Researcher: The target is a DUF2383 domain-containing protein from Haliscomenobacter.

Target sequence: MSQEKAIGVLNTLIEINNDRIEGYDTASKETEEADLKTLFFHLSQASLKCKRELVYEIRKLGGTPMEETTSTTGKFYRVWMDIKAAFTGNDRKTILNSCEYGEDVAADTYNEALNNNLEYLSPDQQTLLTKQYLLIKAGHDKIKALRDALVEA

Starting minibinder sequence: SYRKELKHLIKLAIKTHKELEAAEKKLREAEADEDDEDNEEKIAKLKREIKRLKKLIDQILEKQKKVAEKIKAQ

This is the structural model for those sequences.
Amino acid sequence: MSQEKAIGVLNTLIEINNDRIEGYDTASKETEEADLKTLFFHLSQASLKCKRELVYEIRKLGGTPMEETTSTTGKFYRVWMDIKAAFTGNDRKTILNSCEYGEDVAADTYNEALNNNLEYLSPDQQTLLTKQYLLIKAGHDKIKALRDALVEA
Amino acid sequence: SYRKELKHLIKLAIKTHKELEAAEKKLREAEADEDDEDNEEKIAKLKREIKRLKKLIDQILEKQKKVAEKIKAQ
């Protein structure tokens, strides 16, 4: 019935969280600025929690969770590969601009699930995705605030 | 119906968070504006609004959980 579509939606969200985890884990280790290092670690951990919750939901449906990053979703893969490249040899503003773009992609992916794929999700999954979306948006807002502080300062 | 209510609450949570984002942006702008002598009242008003919006989001999310439980009980 719609279980296969629900698994597909949840796996798409796992993929964006996998990329987010990898990107921010790398950024946390490579950046020297203490405030960014702390923020990137927290953003990576937030996506790890989201991923674990999504894995649990997929397993309840009898599906196979996409626990590792795959190269078959070239759109998300290319976005986060570009973001990871920005962490090397670039200034704070360039790094934050790249992160903000990746955060837009993540937020848009959740927004699509909540606007266009809601009917395939159980009430518990709908509630979970709303919570995860708002958590992603909170991280996006922090990145944007730090970027805006550089422009306006 | 409870399913229609759940869909409404999801939309309301997203809309309310967008209002929170706008209020937080205004607060950052007000805190950066050293030229406005009346800025303290504006900052205080924005902080109260942000606190109100955060509480409202928590209430919306809690109501989502309750509506979801009611759907499961059917």

Modeller: Every structure and binding effect discussed here is inferred by computation, and none has been measured.

Researcher: The first mutant makes three edits to the starting binder: E21N, E29H and Q64Y. How does it fare?

Modeller: It is far less likely to bind, by the model, and has no reliable pose. In the starting binder, E21 on the first helix forms a salt bridge with target K137, and Q64 on the second lies against target T127 and T130, hydrogen-bonding to the latter. E29 has no lasting contact. Lost charge or added bulk could be responsible, but the edits cannot be separated. The starting design remains the parent, meaning the best design so far.

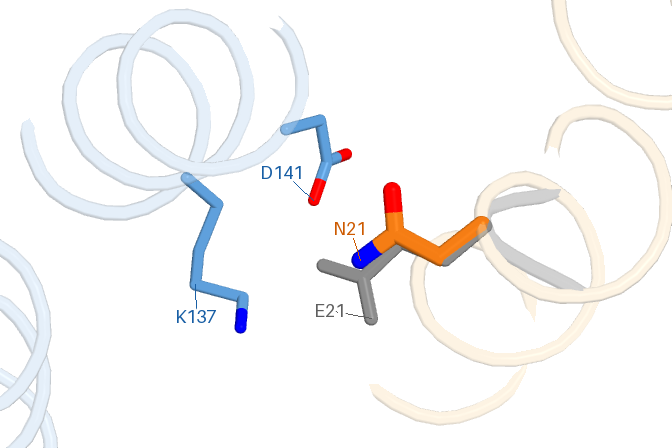
E21N is overlaid on the parent's pose near target K137 and D141, with the old side chain gray, the new one orange and target residues blue. Here and below, any dashes link polar atoms that lie close in one sampled model; some don't hold up in repeat predictions, and the text doesn't count them.

Researcher: What about K11Q, on the binder's first helix?

Modeller: Predicted binding is essentially unchanged. Neither lysine nor glutamine keeps hold of the target here, so the charge seems dispensable. Binder I14 picks up a contact with target L114, to no evident benefit, and the edit is not kept.

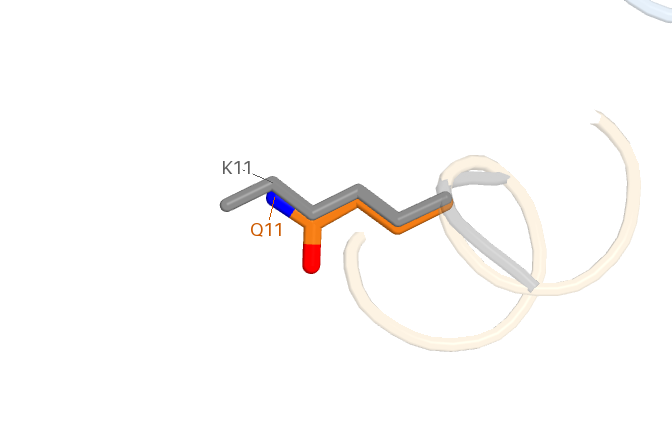
K11Q is shown with no target residue close enough to draw.

Researcher: And E21F, E29Q and L61F together?

Modeller: That mutant is a much poorer predicted binder, and the model cannot place it with confidence. It gives up the salt bridge from binder E21 to target K137 and puts a ring where binder L61 rests on target T130 and L134. Position 29 has no steady contact to lose. Crowding by either phenylalanine is plausible, though neither is tested alone. The parent stays.

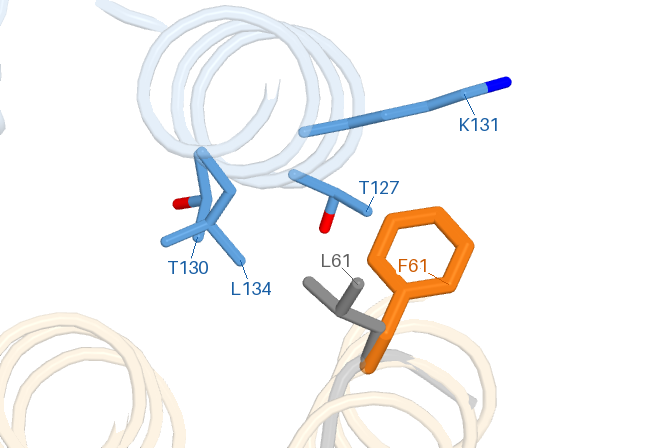
L61F is shown beside target T127, T130, K131 and L134.

Researcher: What does L6Q do, near the start of the first helix?

Modeller: It leaves predicted binding about level. The leucine sits against target P123 and Q126, whereas glutamine hydrogen-bonds to the P123 backbone and to T127. Binder I10 also loses touch with Q126. Polar contacts apparently make up for the lost packing without surpassing it, so L6 is retained.

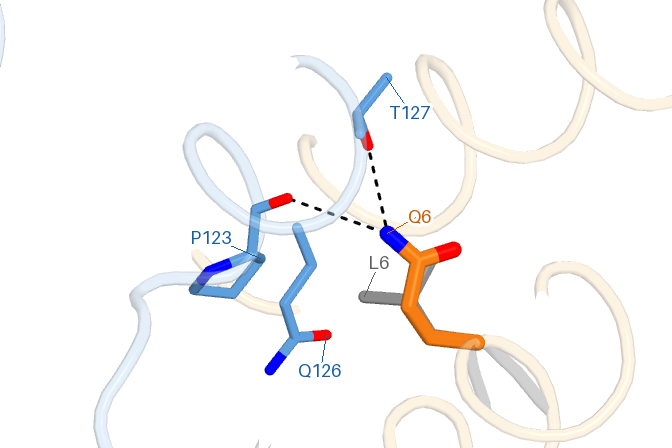
L6Q is shown beside target P123, Q126 and T127.

Researcher: How about E24N, farther along that helix?

Modeller: Predicted binding is stronger. Binder E24 holds a negative charge close to target D141, which is also negative, while the neutral asparagine only grazes that residue. With so little new contact, the gain probably comes from relieving repulsion. This mutant becomes the parent.

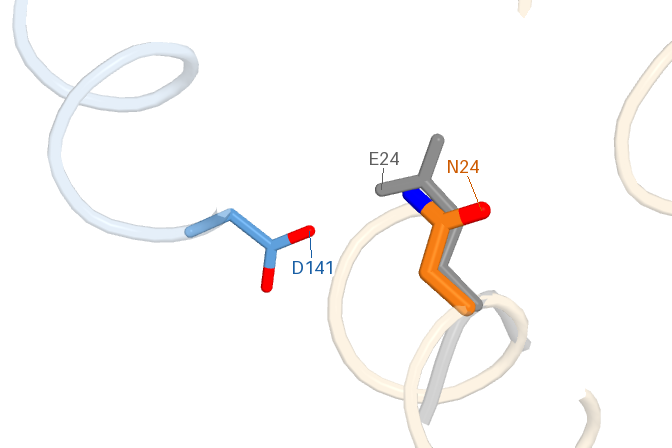
E24N is shown beside target D141.

Researcher: What happens when I10V, A23V and Q64M are added?

Modeller: The mutant is a better predicted binder, and all three edits carry forward. The smaller V10 still meets target L114 and L118 but no longer reaches Q126. M64 gives up glutamine's hydrogen bond to target T130 and lies across T127 and T130, where a flexible nonpolar chain may suit the threonine methyl groups. Position 23 has no steady contact before or after. Elsewhere, binder H17 gains a hydrogen bond to target D141, and binder L61 meets target K131. No single edit can take the credit.

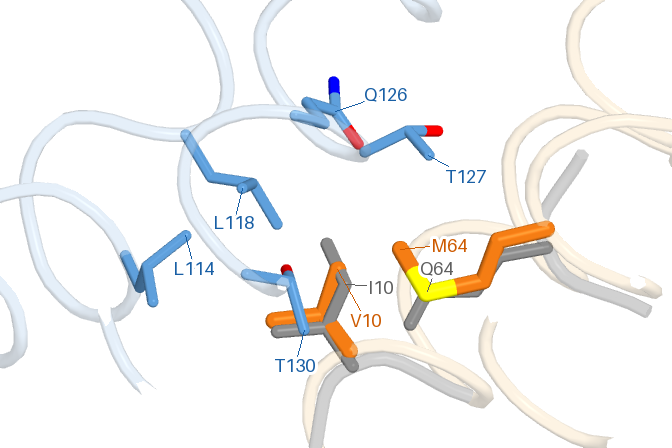
I10V and Q64M are shown with target L114, L118, Q126, T127 and T130.

Researcher: What comes of H17N, in the middle of the first helix?

Modeller: By the model, it is more likely to bind. The histidine touches target L134 and K137 and hydrogen-bonds to D141, and asparagine keeps only the L134 contact. Its neighbours change, however: binder N24 now hydrogen-bonds to D141, binder R28 forms a salt bridge with it, and binder E21 no longer holds its negative charge close by. The smaller residue may let the helix settle with better partners around that aspartate. This is the new parent.

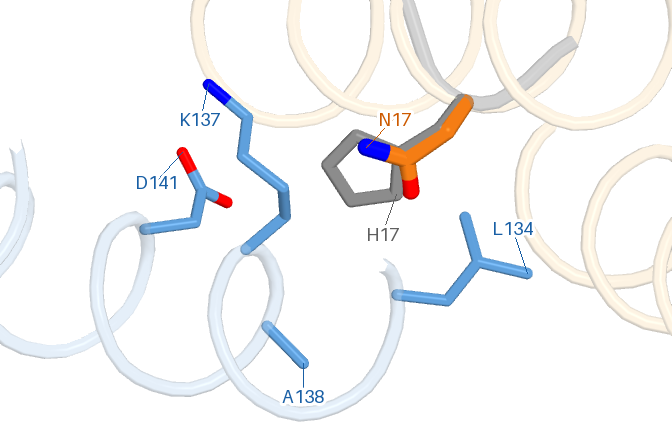
H17N is shown with target L134, K137, A138 and D141.

Researcher: What if N24Q lengthens that amide?

Modeller: There is no real change in predicted binding. Glutamine rests against target D141 without the hydrogen bond that asparagine makes. That fits the idea that shedding the negative charge matters more here than any particular bond. The parent keeps N24.

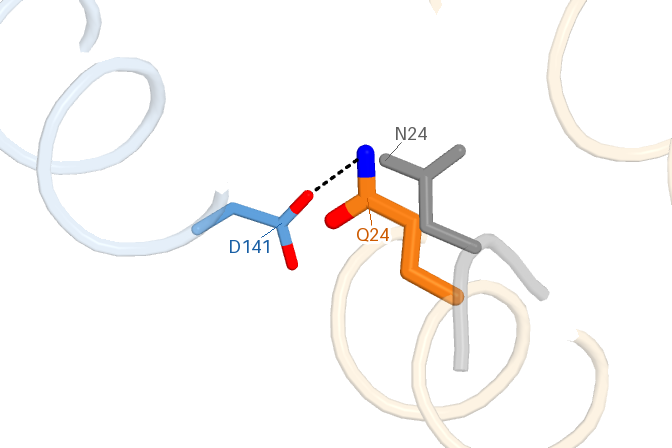
N24Q is shown beside target D141.

Researcher: And E69G, near the end of the second helix?

Modeller: The mutant is about as likely to bind as the parent, by the model. Binder E69 sits near the like-charged target D124, and glycine has no steady contact. This repulsion may be weak, or glycine's tendency to loosen a helix may cancel the relief. The edit is left behind.

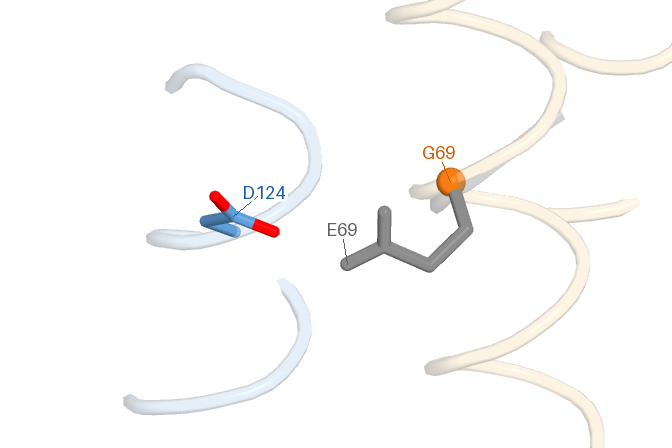
E69G is shown beside target D124.

Researcher: How does the combination of L6R, R28Y and A68K do?

Modeller: Predicted binding is far weaker, with no trustworthy pose. In the parent, binder L6 and A68 both nestle against target P123, and long charged side chains may not fit there. At the other end of the interface, tyrosine cannot reproduce the salt bridges from binder R28 to target D141 and D148. Any of these could contribute, and none of the edits is kept.

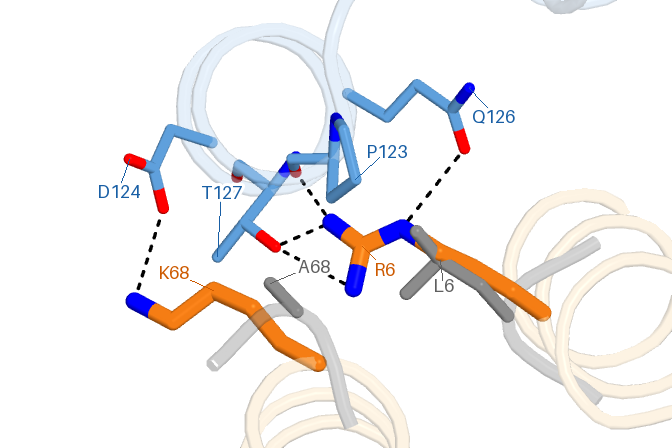
L6R and A68K are shown with target P123, D124, Q126 and T127.

Researcher: What about I71K, toward the binder's C terminus?

Modeller: It is neither a better nor a poorer predicted binder. Lysine leans on target P123 as isoleucine does, presumably through its hydrocarbon stem. Binder Y2 gains contact with P123 and binder M64 with target Q126, while binder E69 moves away from target D124 and K72 stops packing against it. These shifts seem to balance, and I71 stays.

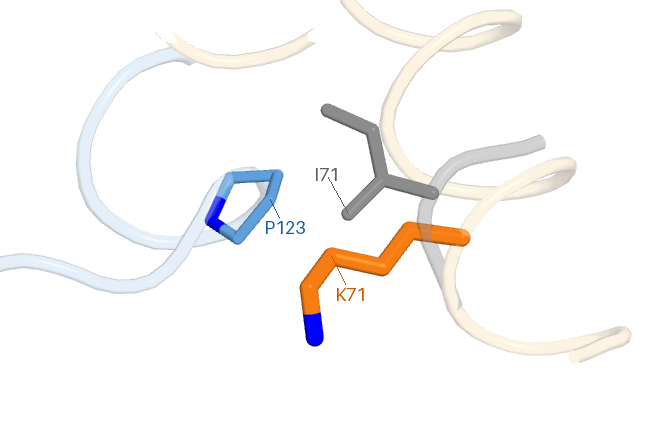
I71K is shown beside target P123.

Researcher: What does L6Y do by itself?

Modeller: The model makes it much less likely to bind. Tyrosine keeps leucine's contacts with target P123 and Q126, and adds hydrogen bonds to the P123 backbone and to both the backbone and side chain of T127. Binder K72 loses its packing against target D124, but so it does in I71K, so the contacts do not explain the drop. Since glutamine is tolerated, the rigid ring's bulk is a likelier cause than its polarity. The parent is unchanged.

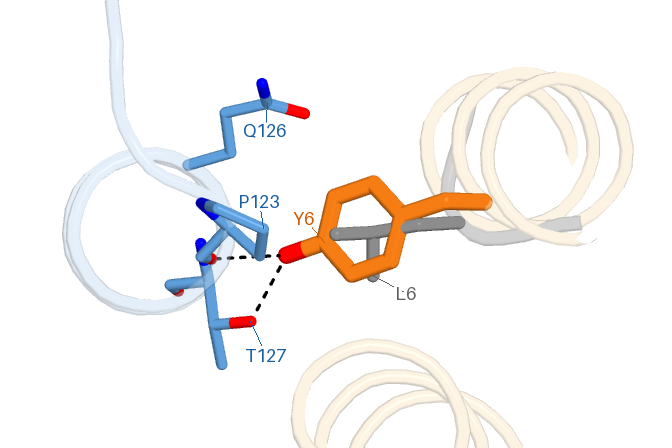
L6Y is shown beside target P123, Q126 and T127.

Researcher: And E21M, back on the middle stretch of the first helix?

Modeller: Predicted binding holds steady. Methionine exchanges the salt bridge to target K137 for packing against K137 and D141. The bridge is therefore replaceable in this parent, which casts doubt on its loss as the sole explanation for the earlier E21N and E21F combinations. E21 is retained.

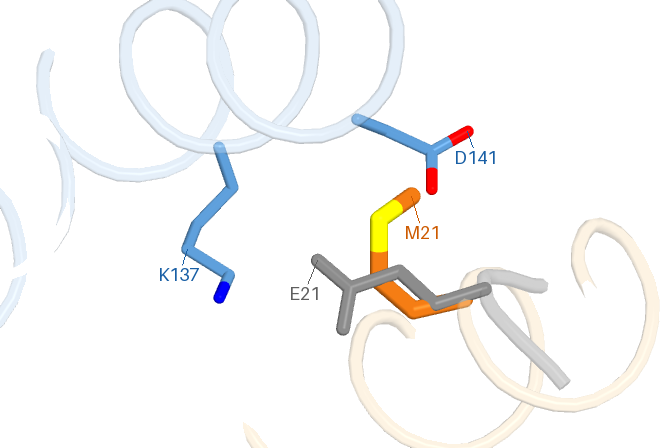
E21M is shown beside target K137 and D141.

Researcher: How does M64F fare on the second helix?

Modeller: It is a far poorer predicted binder, and the model finds no dependable pose. Methionine can bend to lie over target T127 and T130, where a rigid ring probably lacks room. The earlier mutant containing Q64Y is consistent with that, and here the aromatic edit stands alone. The parent keeps M64.

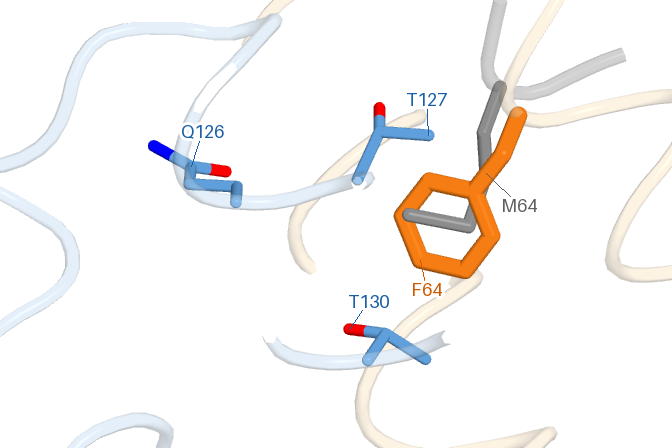
M64F is shown with target Q126, T127 and T130.

Researcher: What about L6F, R28Q and I57L together?

Modeller: Predicted binding is much weaker. F6 touches target P123 and Q126 as leucine does, and L57 sits more fully on target L134 than isoleucine does. Q28 stays against target A145 and hydrogen-bonds to its backbone, but arginine's salt bridges to D141 and D148 are gone. Binder N24 loses its bond to D141, and E21 again sits close to that charge. Binder K7 and K72 also lose their packing on target L118 and D124, respectively. The missing arginine and the ring at position 6 are both suspects, and the mutant is set aside.

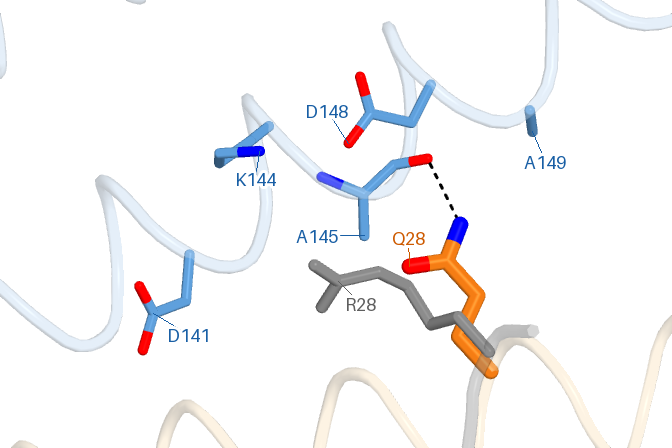
R28Q is shown with target D141, K144, A145, D148 and A149.

Researcher: What does reversing a charge on the second helix with K65D do?

Modeller: The model rates it about as likely to bind as the parent. Binder K65 only brushes target T127, whereas aspartate forms a salt bridge with target K131. An exposed ion pair may gain little over leaving both charges in water. The edit is not adopted.

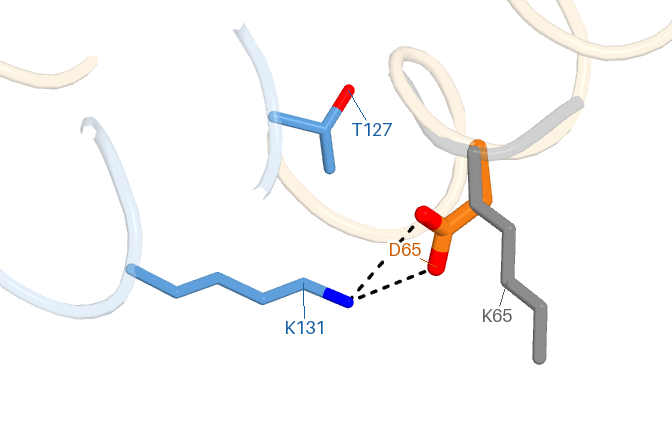
K65D is shown beside target T127 and K131.

Researcher: And K65R, which keeps the positive charge?

Modeller: Predicted binding again stays much the same. Arginine, like lysine, just skims target T127. With either charge tolerated, this position appears to contribute little, and K65 remains.

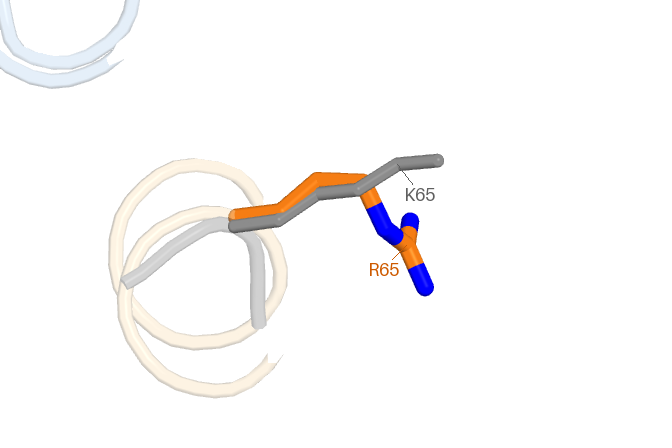
K65R is shown with no target residue close enough to draw.

Researcher: What happens with I14N, on the first helix?

Modeller: That mutant is far less likely to bind, by the model, and its pose is no longer well defined. Binder I14 lies against the ring of target Y133. A small polar amide probably cannot replace that hydrophobic contact, and it may also weaken the helix. The edit is discarded.

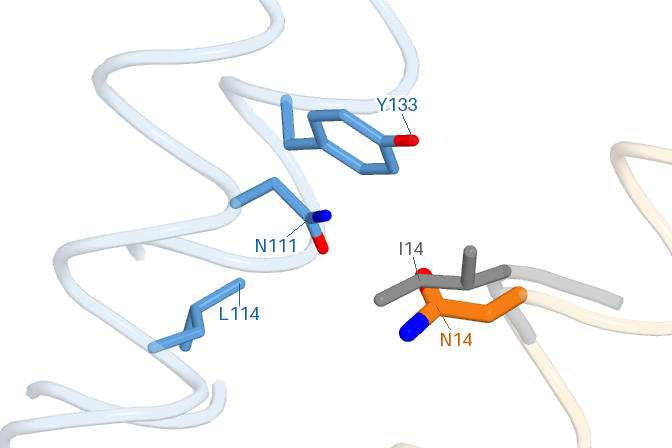
I14N is shown with target N111, L114 and Y133.

Researcher: Which design comes out best overall?

Modeller: The one carrying I10V, H17N, A23V, E24N and Q64M. It is a far better predicted binder than the starting design, with a confidently modelled interface.

Final sequence: SYRKELKHLVKLAIKTNKELEAVNKKLREAEADEDDEDNEEKIAKLKREIKRLKKLIDQILEKMKKVAEKIKAQ

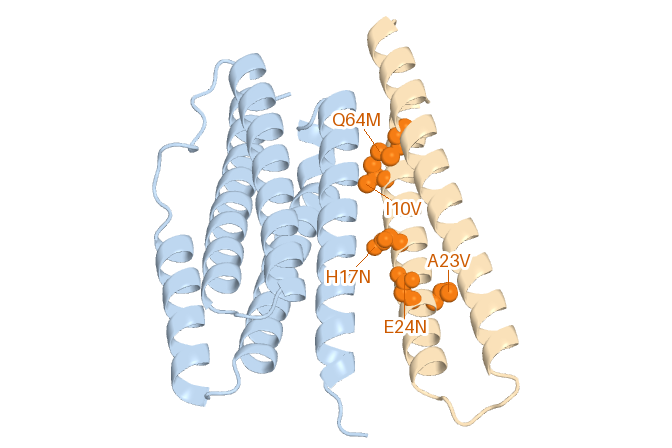
The whole final complex is shown with the target pale blue, the binder pale orange and the side chains that differ from the start as orange spheres.

Researcher: What does this target want from a binder?

Modeller: The predictions favor a nonpolar core laid along the target's helices: binder V10 on target L114 and L118, I14 on Y133, L61 on K131 and L134, and a flexible M64 across T127 and T130. Positions 14 and 64 have the clearest support from single edits. At one end, binder L6, A68 and I71 gather around target P123, with K72 pairing with target D124.

At the other end, the predictions favor a small amide at binder position 17 and a neutral amide at 24, facing target D141. Binder R28 bridges target D141 and D148 and looks worth keeping, though it is never changed alone. Position 21 accepts glutamate or methionine against target K137, and positions 11, 65, 69 and 71 tolerate the edits tried.

The things to avoid are an acid at 24, a small polar residue at 14, and aromatic rings at 6 or 64. Extra hydrogen bonds or salt bridges do not by themselves strengthen predicted binding, which seems to depend more on side chains that fit and on keeping negative charge away from target D141.